# Substitutions in a minibinder against a Planctomycetota DNA-binding protein

Target, a DNA-binding protein from Planctomycetota: METSLHRQLKSYYAPNADCEEITLGSYRIDAVDGDRLIEIQHGSLGAIRDKVRCLLKDHDVHVVKPIAIRKYLVKRKKKNGEPISARFSPSRGSVFDLFEDLVHFTNVFPHPRLTLEVALTIQEEHRIARKPRRWRGKDYRVEDRVLRSVEEQIELTTASDLLNLIPGKLPSPFHTKHLAEAAGVQRWLAQKMAYCLRNTGAITLVGKEKNALLYEIAAEEQAAA

Starting minibinder, 63 residues: QALSPAVQALYQQMLEAIESSRGPGSAGEFIFNIFKQIPDRSERERLRQLLRQAFKRQRQRRQ

Modelled complex:
Amino acid sequence: METSLHRQLKSYYAPNADCEEITLGSYRIDAVDGDRLIEIQHGSLGAIRDKVRCLLKDHDVHVVKPIAIRKYLVKRKKKNGEPISARFSPSRGSVFDLFEDLVHFTNVFPHPRLTLEVALTIQEEHRIARKPRRWRGKDYRVEDRVLRSVEEQIELTTASDLLNLIPGKLPSPFHTKHLAEAAGVQRWLAQKMAYCLRNTGAITLVGKEKNALLYEIAAEEQAAA
Amino acid sequence: QALSPAVQALYQQMLEAIESSRGPGSAGEFIFNIFKQIPDRSERERLRQLLRQAFKRQRQRRQ
Repeated sequence: METSLHRQLKSYYAPNADCEEITLGSYRIDAVDGDRLIEIQHGSLGAIRDKVRCLLKDHDVHVVKPIAIRKYLVKRKKKNGEPISARFSPSRGSVFDLFEDLVHFTNVFPHPRLTLEVALTIQEEHRIARKPRRWRGKDYRVEDRVLRSVEEQIELTTASDLLNLIPGKLPSPFHTKHLAEAAGVQRWLAQKMAYCLRNTGAITLVGKEKNALLYEIAAEEQAAA
Repeated sequence: QALSPAVQALYQQMLEAIESSRGPGSAGEFIFNIFKQIPDRSERERLRQLLRQAFKRQRQRRQ
């Protein structure tokens, strides 16, 4: 069953309802904007990797990855019942959550015909209470995800655009601890960031200090025309 | 910045499709296929912007 979030995002990005759910050969496309194919992927980018690679042979493709920076959690005992709790999750997402998923997409992005957009959203997560089926299991299931708002739209077309997401300064050379500090993220996420930045060509491995790999920003800025 | 005369004629066909559209996919697929007739990327980008405005005006008139 398609989530409300996916339906809402199709409507948000399509120029009109007339432009949603287009058949192109064997593919079903979420929306079109003139000649530009739009794919909304709230799940793993890896799941659409081969589809997007194929489409890019002949088409401009705009992939939208929504990221929840805030989630409003609504729990009910049964569908359509009164909420038994409703509150914002204390956890906050960020644009850097993209890198958890982008590790599966570095052989597609960047591409001259590809725009990867991060939509920073506020979402609702509707939960139905249930007894865990095994110990330490969840006491709920997710019934739906709903879009509350799109707070920011960040378009990425080049490897340099990935670097530009990082607000802090990086020394030269740097390791993943510097990257974590500059981005305000935990080191495990910074390691995925480094993987993506390296495999897209934004940074290069230049050495090792003790047990930490050292990187520099690539001189390939002239190749990113 | 201005569309060539050939592309302007195609744009008018797209506007007619927008005005006659009655459901999902009806204008979008038609417009998509016409776009493939336009070789210049910058004209296609300009035309996308114009079409977004045309769809917005259509929605406003139908409310």

The site on the target combined a polar stretch around Asn16 and Asp18, a hydrophobic strand surface of Ile22, Leu24, Val32 and Leu37, and the acidic Asp33, Asp35 and Asp60. The starting binder laid helix 2 against the strands, reached target Asp18 with the preceding loop, and offered arginines from helix 3 to the other aspartates. All structures and binding effects here were computed, not measured.

## Phe32→Gln

Predicted affinity fell sharply with Phe32→Gln. The phenylalanine, on binder helix 2, had rested against target Leu24, Asp35 and Leu37; with glutamine, the model could not place the binder reliably. A polar amide was probably a poor partner for the two leucines. The starting design remained the parent sequence.

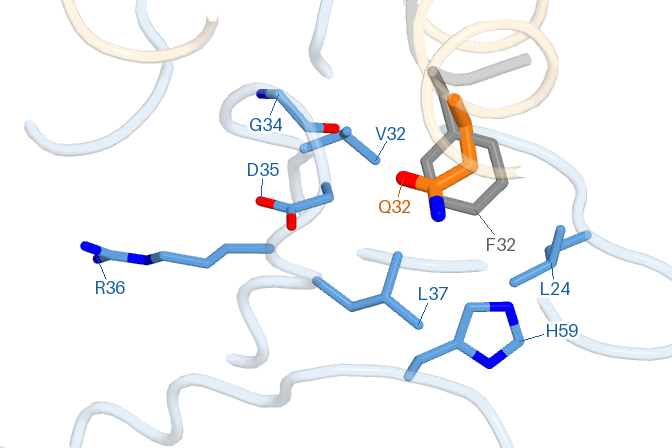
Binder Phe32→Gln, with the old side chain gray, the new one orange, and target residues including Leu24, Asp35 and Leu37 blue. These views use one predicted model apiece and draw its polar contacts as dashes; the text follows the consensus of the predictions, so the two can differ.

## Arg41→Asp

Arg41→Asp decreased predicted affinity and was discarded. This helix 3 arginine had formed a salt bridge with target Asp60, whereas aspartate found no lasting partner. The reversal also removed a positive charge near target Arg113, but that relief apparently did not repay the lost bridge.

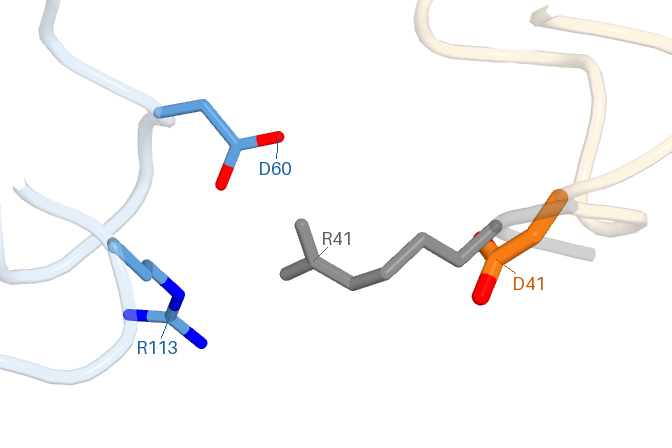
Binder Arg41→Asp with target Asp60 and Arg113.

## Gln58→Asn

By the model, Gln58→Asn was more likely to bind, and it became the parent sequence. Glutamine, near the end of binder helix 3, had hydrogen-bonded to target Asn16. Asparagine, one methylene shorter, made no persistent contact in this structure, so the contacts do not explain the gain.

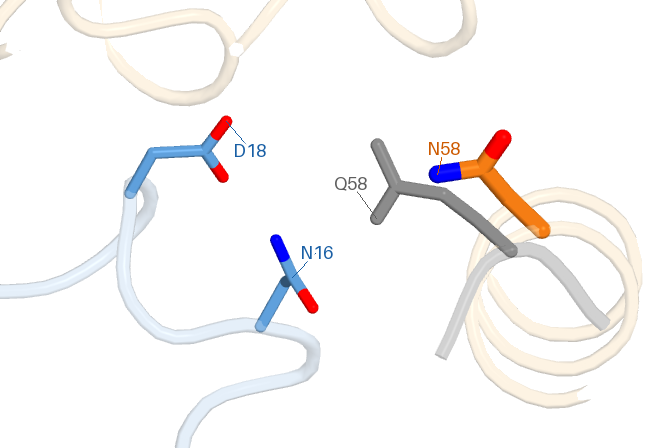
Binder Gln58→Asn beside target Asn16 and Asp18.

## Phe32→Leu

Phe32→Leu lowered predicted affinity, leaving the parent sequence unchanged. Leucine preserved the contacts with target Leu24, Asp35 and Leu37 and exchanged His59 for Val32. In the binder loop, Ser21 settled against target Asp18 and Gly25 gained a backbone hydrogen bond to target Glu20. Losing the broad ring may have outweighed these additions in this background, although the penalty was milder than with glutamine.

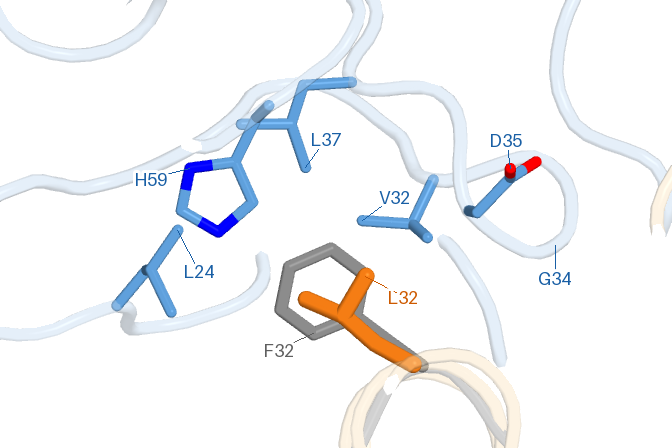
Binder Phe32→Leu among target Leu24, Val32, Leu37 and His59.

## Glu29→Asp

A large decrease in predicted affinity followed Glu29→Asp, which was not kept. Both side chains lay against target Ile22 from helix 2, so the contacts offer no explanation. Possibly the shorter aspartate held its charge too near that hydrophobic residue; it is also a poorer helix former.

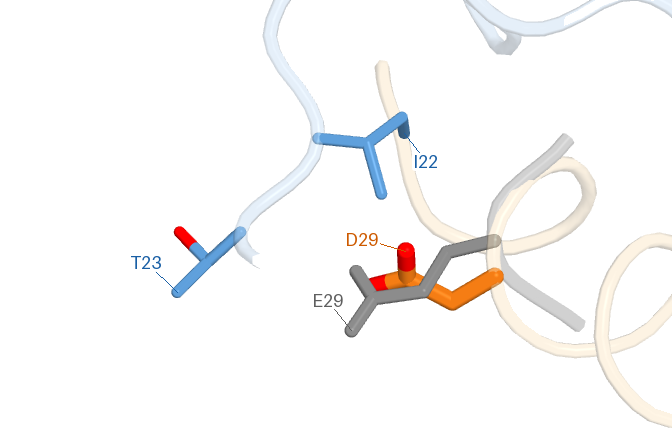
Binder Glu29→Asp next to target Ile22 and Thr23.

## Glu29→Met/Phe32→Val/Arg44→Lys

The model rated Glu29→Met/Phe32→Val/Arg44→Lys far less likely to bind, and it was dropped. In the parent sequence, Glu29 touched target Ile22, Phe32 covered target Leu24 and Leu37, and Arg44 formed a salt bridge with target Asp35. The variant had no dependable bound structure. Small, β-branched valine may have covered the leucines badly, but the three effects could not be separated.

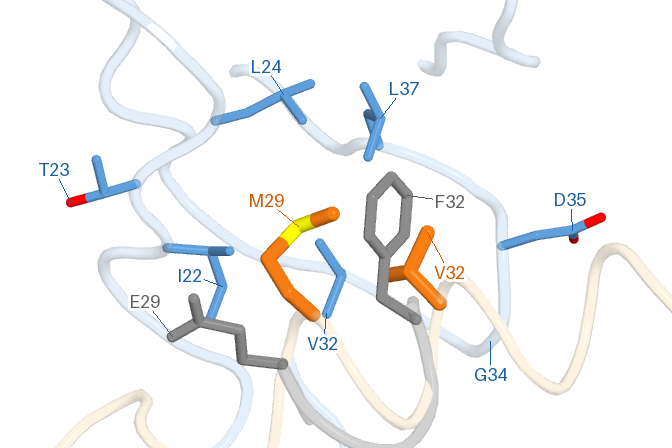
Binder Phe32→Val and Glu29→Met with target Ile22, Leu24, Val32 and Leu37.

## Arg22→Asp/Gly28→Ala

With Arg22→Asp/Gly28→Ala, predicted affinity decreased and the parent sequence stood. Binder loop position 22 had no stable partner before or after. On helix 2, alanine met target Cys19, but the glycine's backbone hydrogen bond to target Asp18 disappeared, as did the bond from binder Ser21. A looser hold on Asp18, or extra negative charge near an acidic site, could account for the decline.

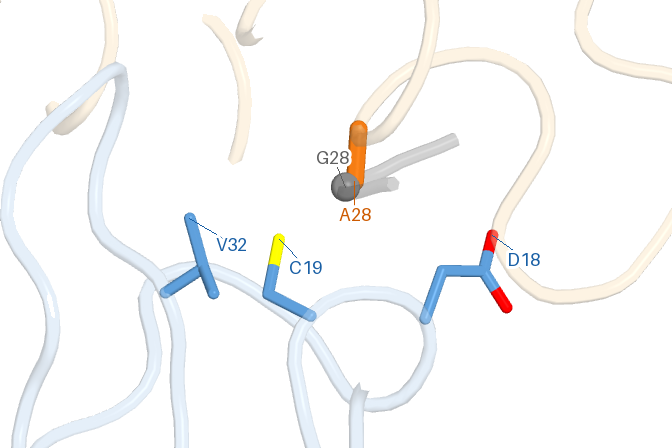
Binder Gly28→Ala near target Asp18, Cys19 and Val32.

## Gly28→Ala/Phe32→Leu/Phe55→Trp

Gly28→Ala/Phe32→Leu/Phe55→Trp increased predicted affinity, and all three substitutions were carried forward. Ala28 traded the backbone bond to target Asp18 for contact with Ile22, while binder Leu32 sat against target Val32, Asp35 and Leu37. On helix 3, the larger tryptophan retained target Pro15, Asn16 and Cys19, extended to Asp18, and added a backbone hydrogen bond to Asn16. Binder Gly23 and Pro24 also engaged target Asp18, although binder Glu29 and Arg59 lost their links to target Ile22 and Asn16, respectively.

Leu32 had fared worse alone, and Ala28 alongside Arg22→Asp. The indole may have compensated for both, or a larger residue at 28 may have complemented a smaller one at 32; this variant could not distinguish the two readings.

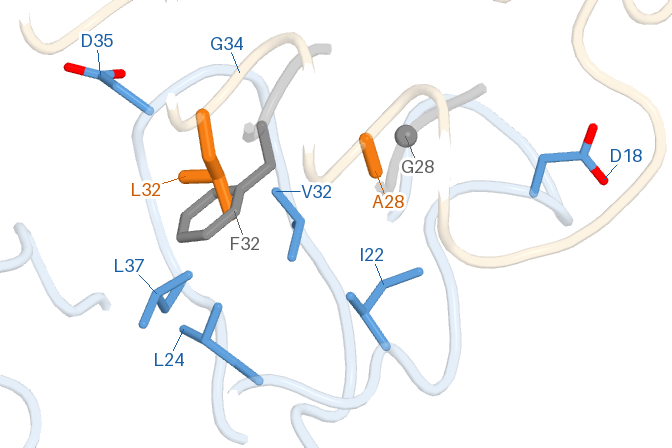
Binder Phe32→Leu and Gly28→Ala with target Asp18, Ile22, Val32 and Leu37.

## Glu29→Ile/Asn58→Arg

Predicted affinity rose with Glu29→Ile/Asn58→Arg, giving a new parent sequence. Isoleucine restored the contact with target Ile22 that glutamate had lost. Binder Asn58, which by then hydrogen-bonded to target Asn16, gave way to an arginine salt-bridged to target Asp18. Binder Arg52 gained a hydrogen bond to the backbone of target Tyr13, while Trp55 lost its backbone bond and Pro24 its packing. Hydrophobic matching and charge pairing were both plausible contributors, but neither was tested alone.

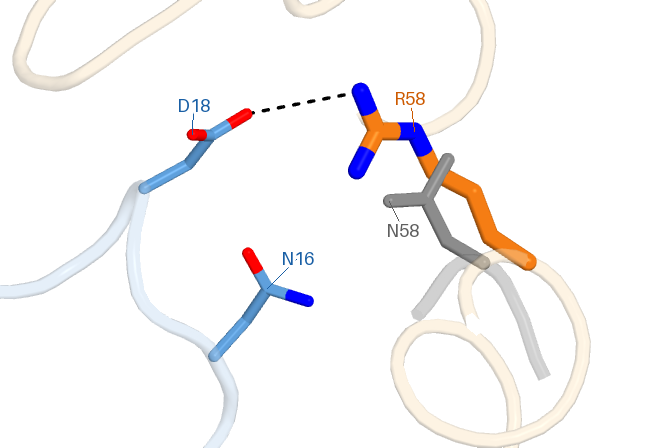
Binder Asn58→Arg with target Asn16 and Asp18.

## Pro24→Ala/Ile31→Val

The Pro24→Ala/Ile31→Val variant was less likely to bind, by the model, and was set aside. Valine on helix 2 kept the isoleucine's contact with target Gly34. The loop proline had only grazed the target and alanine made no lasting contact, yet binder Ser21, Gly23 and Gly25 all lost their hydrogen bonds to target Asp18. The pair of substitutions may have shifted how the loop was presented.

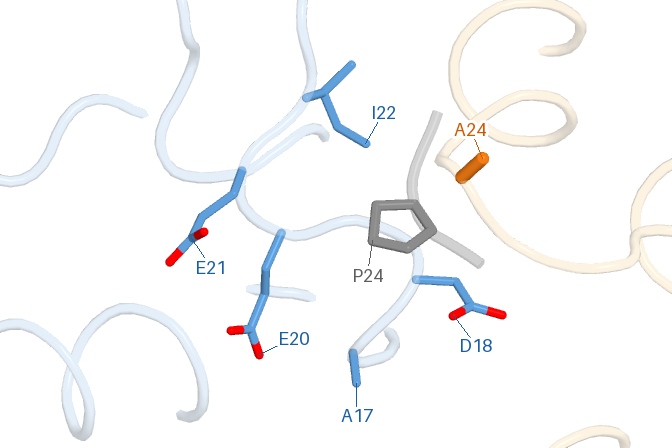
Binder Pro24→Ala near target Ala17, Asp18 and Glu20.

## Arg22→Lys/Gly23→Lys/Ala28→Trp

Arg22→Lys/Gly23→Lys/Ala28→Trp greatly reduced predicted affinity and was rejected. Neither loop lysine engaged the target. Tryptophan kept the alanine's contacts with target Cys19, Ile22 and Val32 and added Gly34. Binder Pro24 moved against target Asp18, but the loop's hydrogen bonds to that residue vanished, and binder Ile29 left target Ile22. The bulky ring may have wedged helix 2 outward, and replacing a flexible glycine may have distorted the loop.

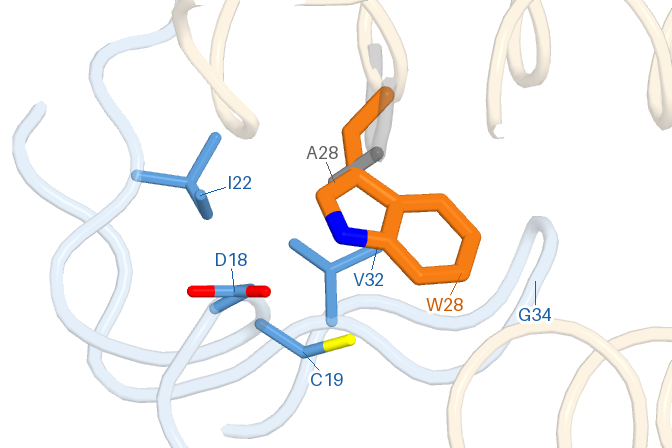
Binder Ala28→Trp among target Cys19, Ile22, Val32 and Gly34.

## Arg59→Gln

Predicted affinity was essentially unchanged by Arg59→Gln, so the parent sequence was retained. The arginine, late in helix 3, had only brushed target Pro15 and Asn16. Glutamine hydrogen-bonded to Asn16, but such a peripheral bond probably offered little over one to water.

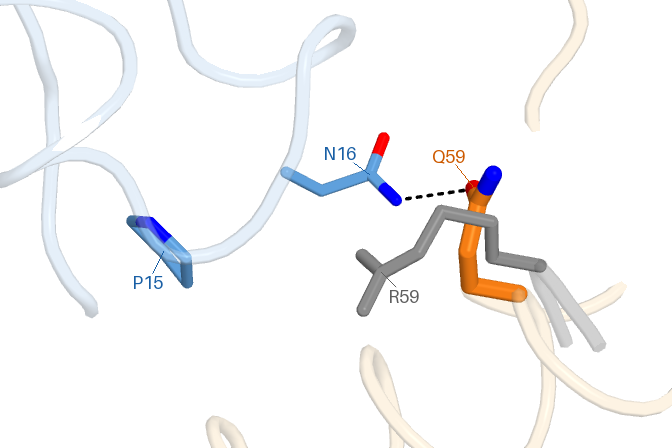
Binder Arg59→Gln beside target Pro15 and Asn16.

## Gln8→Glu/Pro24→Ser/Ala28→Val

Gln8→Glu/Pro24→Ser/Ala28→Val made no appreciable difference to predicted affinity and was not adopted. Neither Glu8 on helix 1 nor Ser24 in the loop held a target contact. Valine, like alanine, met target Cys19, Ile22 and Val32. Binder Gly23 and Gly25 lost their bonds to target Asp18, though Ser21 kept its own, and binder Ile31 left target Gly34. Valine's extra hydrophobic surface may have offset these losses.

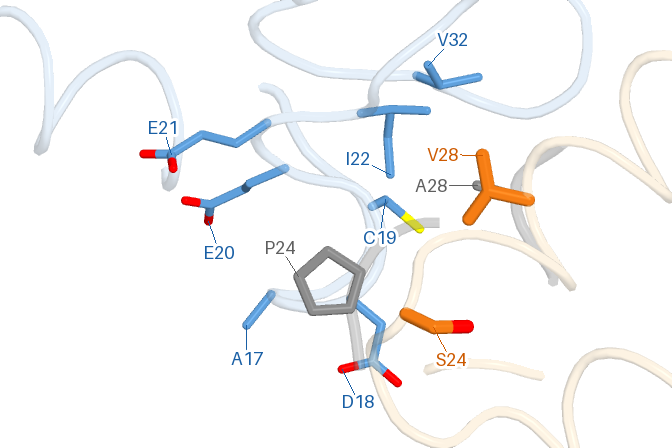
Binder Ala28→Val and Pro24→Ser with target Asp18, Cys19, Ile22 and Val32.

## Glu16→Val/Asp40→Ser

By the model, Glu16→Val/Asp40→Ser was about as likely to bind as the parent sequence, which stayed in place. These binder positions, on helix 1 and in the loop before helix 3, had no regular target contact before or after, which probably explains why removing two charges mattered so little.

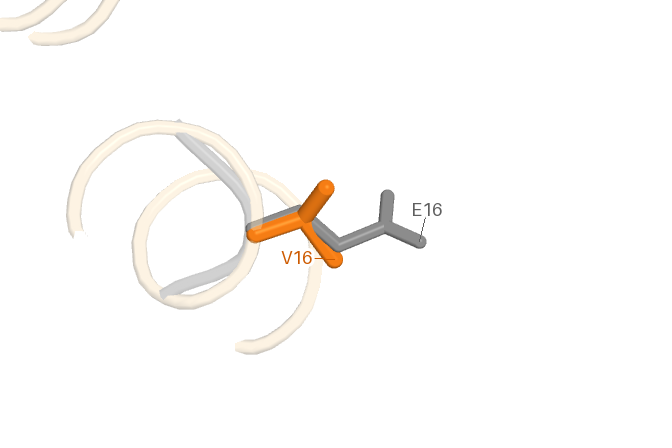
Binder Glu16→Val, with no target residue near enough to draw.

## Pro24→Ser/Ala28→Val/Pro39→Ser

Predicted affinity held level with Pro24→Ser/Ala28→Val/Pro39→Ser, which was not carried forward. Neither loop serine engaged the target, and valine again lay against target Cys19, Ile22 and Val32. Binder Gly23, Gly25 and Ile31 lost the same contacts as before, while Ile29 reached target Leu24 and Leu32 reached target Val32. Hydrophobic packing again seemed to balance the lost loop bonds.

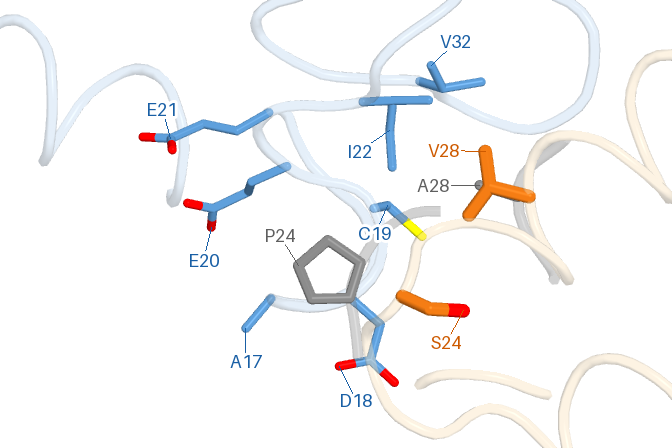
Binder Ala28→Val and Pro24→Ser near target Asp18, Cys19, Ile22 and Val32.

## Lys56→Gln

Lys56→Gln left predicted affinity about where it was, and lysine was retained. Although adjacent to binder Trp55 on helix 3, neither side chain made a sustained target contact, suggesting that this charge contributed little.

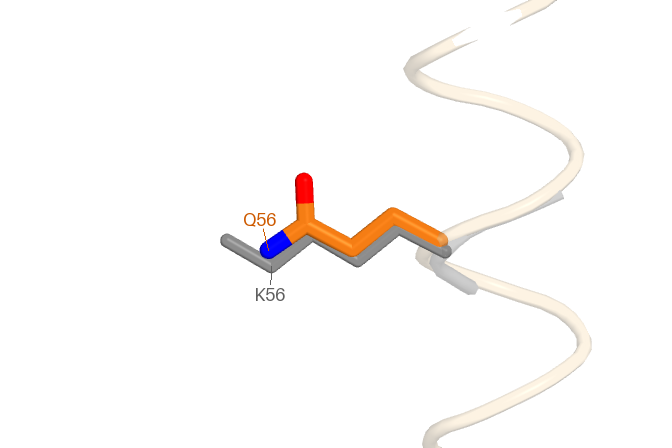
Binder Lys56→Gln, with no target residue close enough to show.

## Phe35→Lys/Arg52→Pro/Trp55→Lys

For Phe35→Lys/Arg52→Pro/Trp55→Lys, predicted affinity dropped steeply, and the variant was discarded. Binder Phe35 had covered target Gly34 and Asp35; Arg52 had linked target Tyr13, Pro15 and Asp33; and Trp55 had lain across target Pro15, Asn16, Asp18 and Cys19. The model now found no convincing complex. Two aromatic faces had become charged chains and a proline had entered helix 3, and any of these could have been responsible.

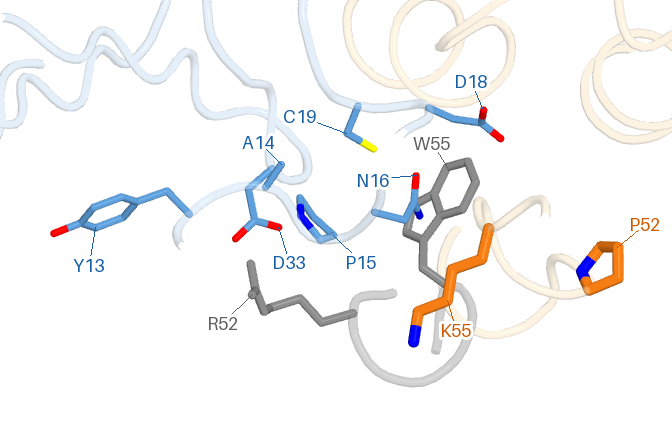
Binder Trp55→Lys and Arg52→Pro with target Tyr13, Pro15, Cys19 and Asp33.

## Gly23→Lys/Arg52→Leu/Trp55→Asn

Gly23→Lys/Arg52→Leu/Trp55→Asn decreased predicted affinity and was not kept. Lysine lost the glycine's backbone bond to target Asp18. Leucine still touched target Pro15 but could neither pair with Asp33 nor hydrogen-bond to Tyr13. Asparagine touched target Pro15 and bonded to Asn16 without reaching Asp18 or Cys19. Binder Ser21 lost its hydrogen bond and Arg48 its salt bridge to target Asp35. A new bond from binder Arg59 to the backbone of target Pro15 apparently could not cover such widespread losses.

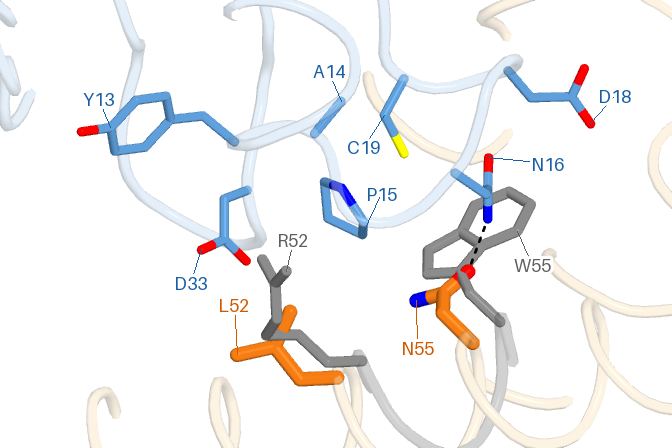
Binder Trp55→Asn and Arg52→Leu with target Tyr13, Pro15, Asn16 and Asp33.

## Gly28→Ala/Glu29→Ile/Phe32→Leu/Phe55→Trp/Gln58→Arg

The best design carried these five substitutions and was, by the model, far more likely to bind than the starting design.

Final sequence: QALSPAVQALYQQMLEAIESSRGPGSAAIFILNIFKQIPDRSERERLRQLLRQAWKRRRQRRQ

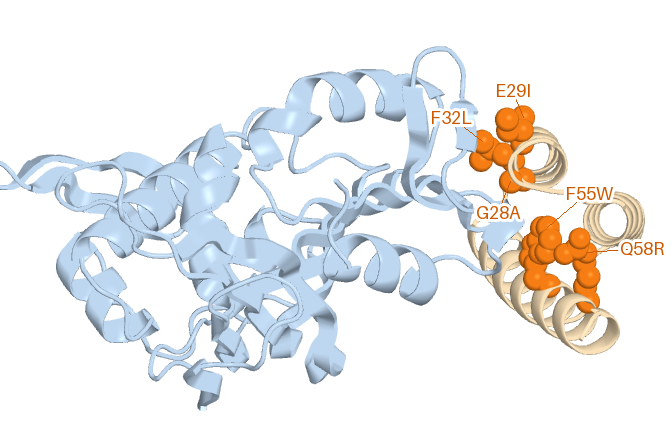
The final complex, with the target pale blue, the binder pale orange and side chains that differ from the start as orange spheres.

## What this target asks of a binder

The predictions favor a hydrophobic face on helix 2: alanine or valine at 28 against target Cys19, Ile22 and Val32, isoleucine at 29 against target Ile22, and a sizeable nonpolar residue at 32 over target Leu24 and Leu37. Phenylalanine outperformed leucine at 32 in the direct comparison, and leucine advanced only together with Ala28 and Trp55. Binder Ile31 and Phe35 completed this face at target Gly34.

On helix 3, they favor a large aromatic at 55 over target Pro15 and Cys19, with arginines at 41, 44, 48, 52 and 58 facing the target's aspartates, although only Arg41 was tested alone. They also favor a loop that hydrogen-bonds to target Asp18: predicted affinity fell whenever binder Ser21 lost that bond, whereas the bonds from Gly23 and Gly25 were dispensable in the Ser24/Val28 variants. Binder positions 8, 16, 39, 40, 56 and 59 tolerated the substitutions tried.

The predictions argue against glutamine at 32 and aspartate at 29 or 41. Less certainly, since they appeared only in combinations, they disfavor tryptophan at 28, valine at 32, lysine at 23 or 35, loss of Arg52, and a polar side chain in place of the ring at 55.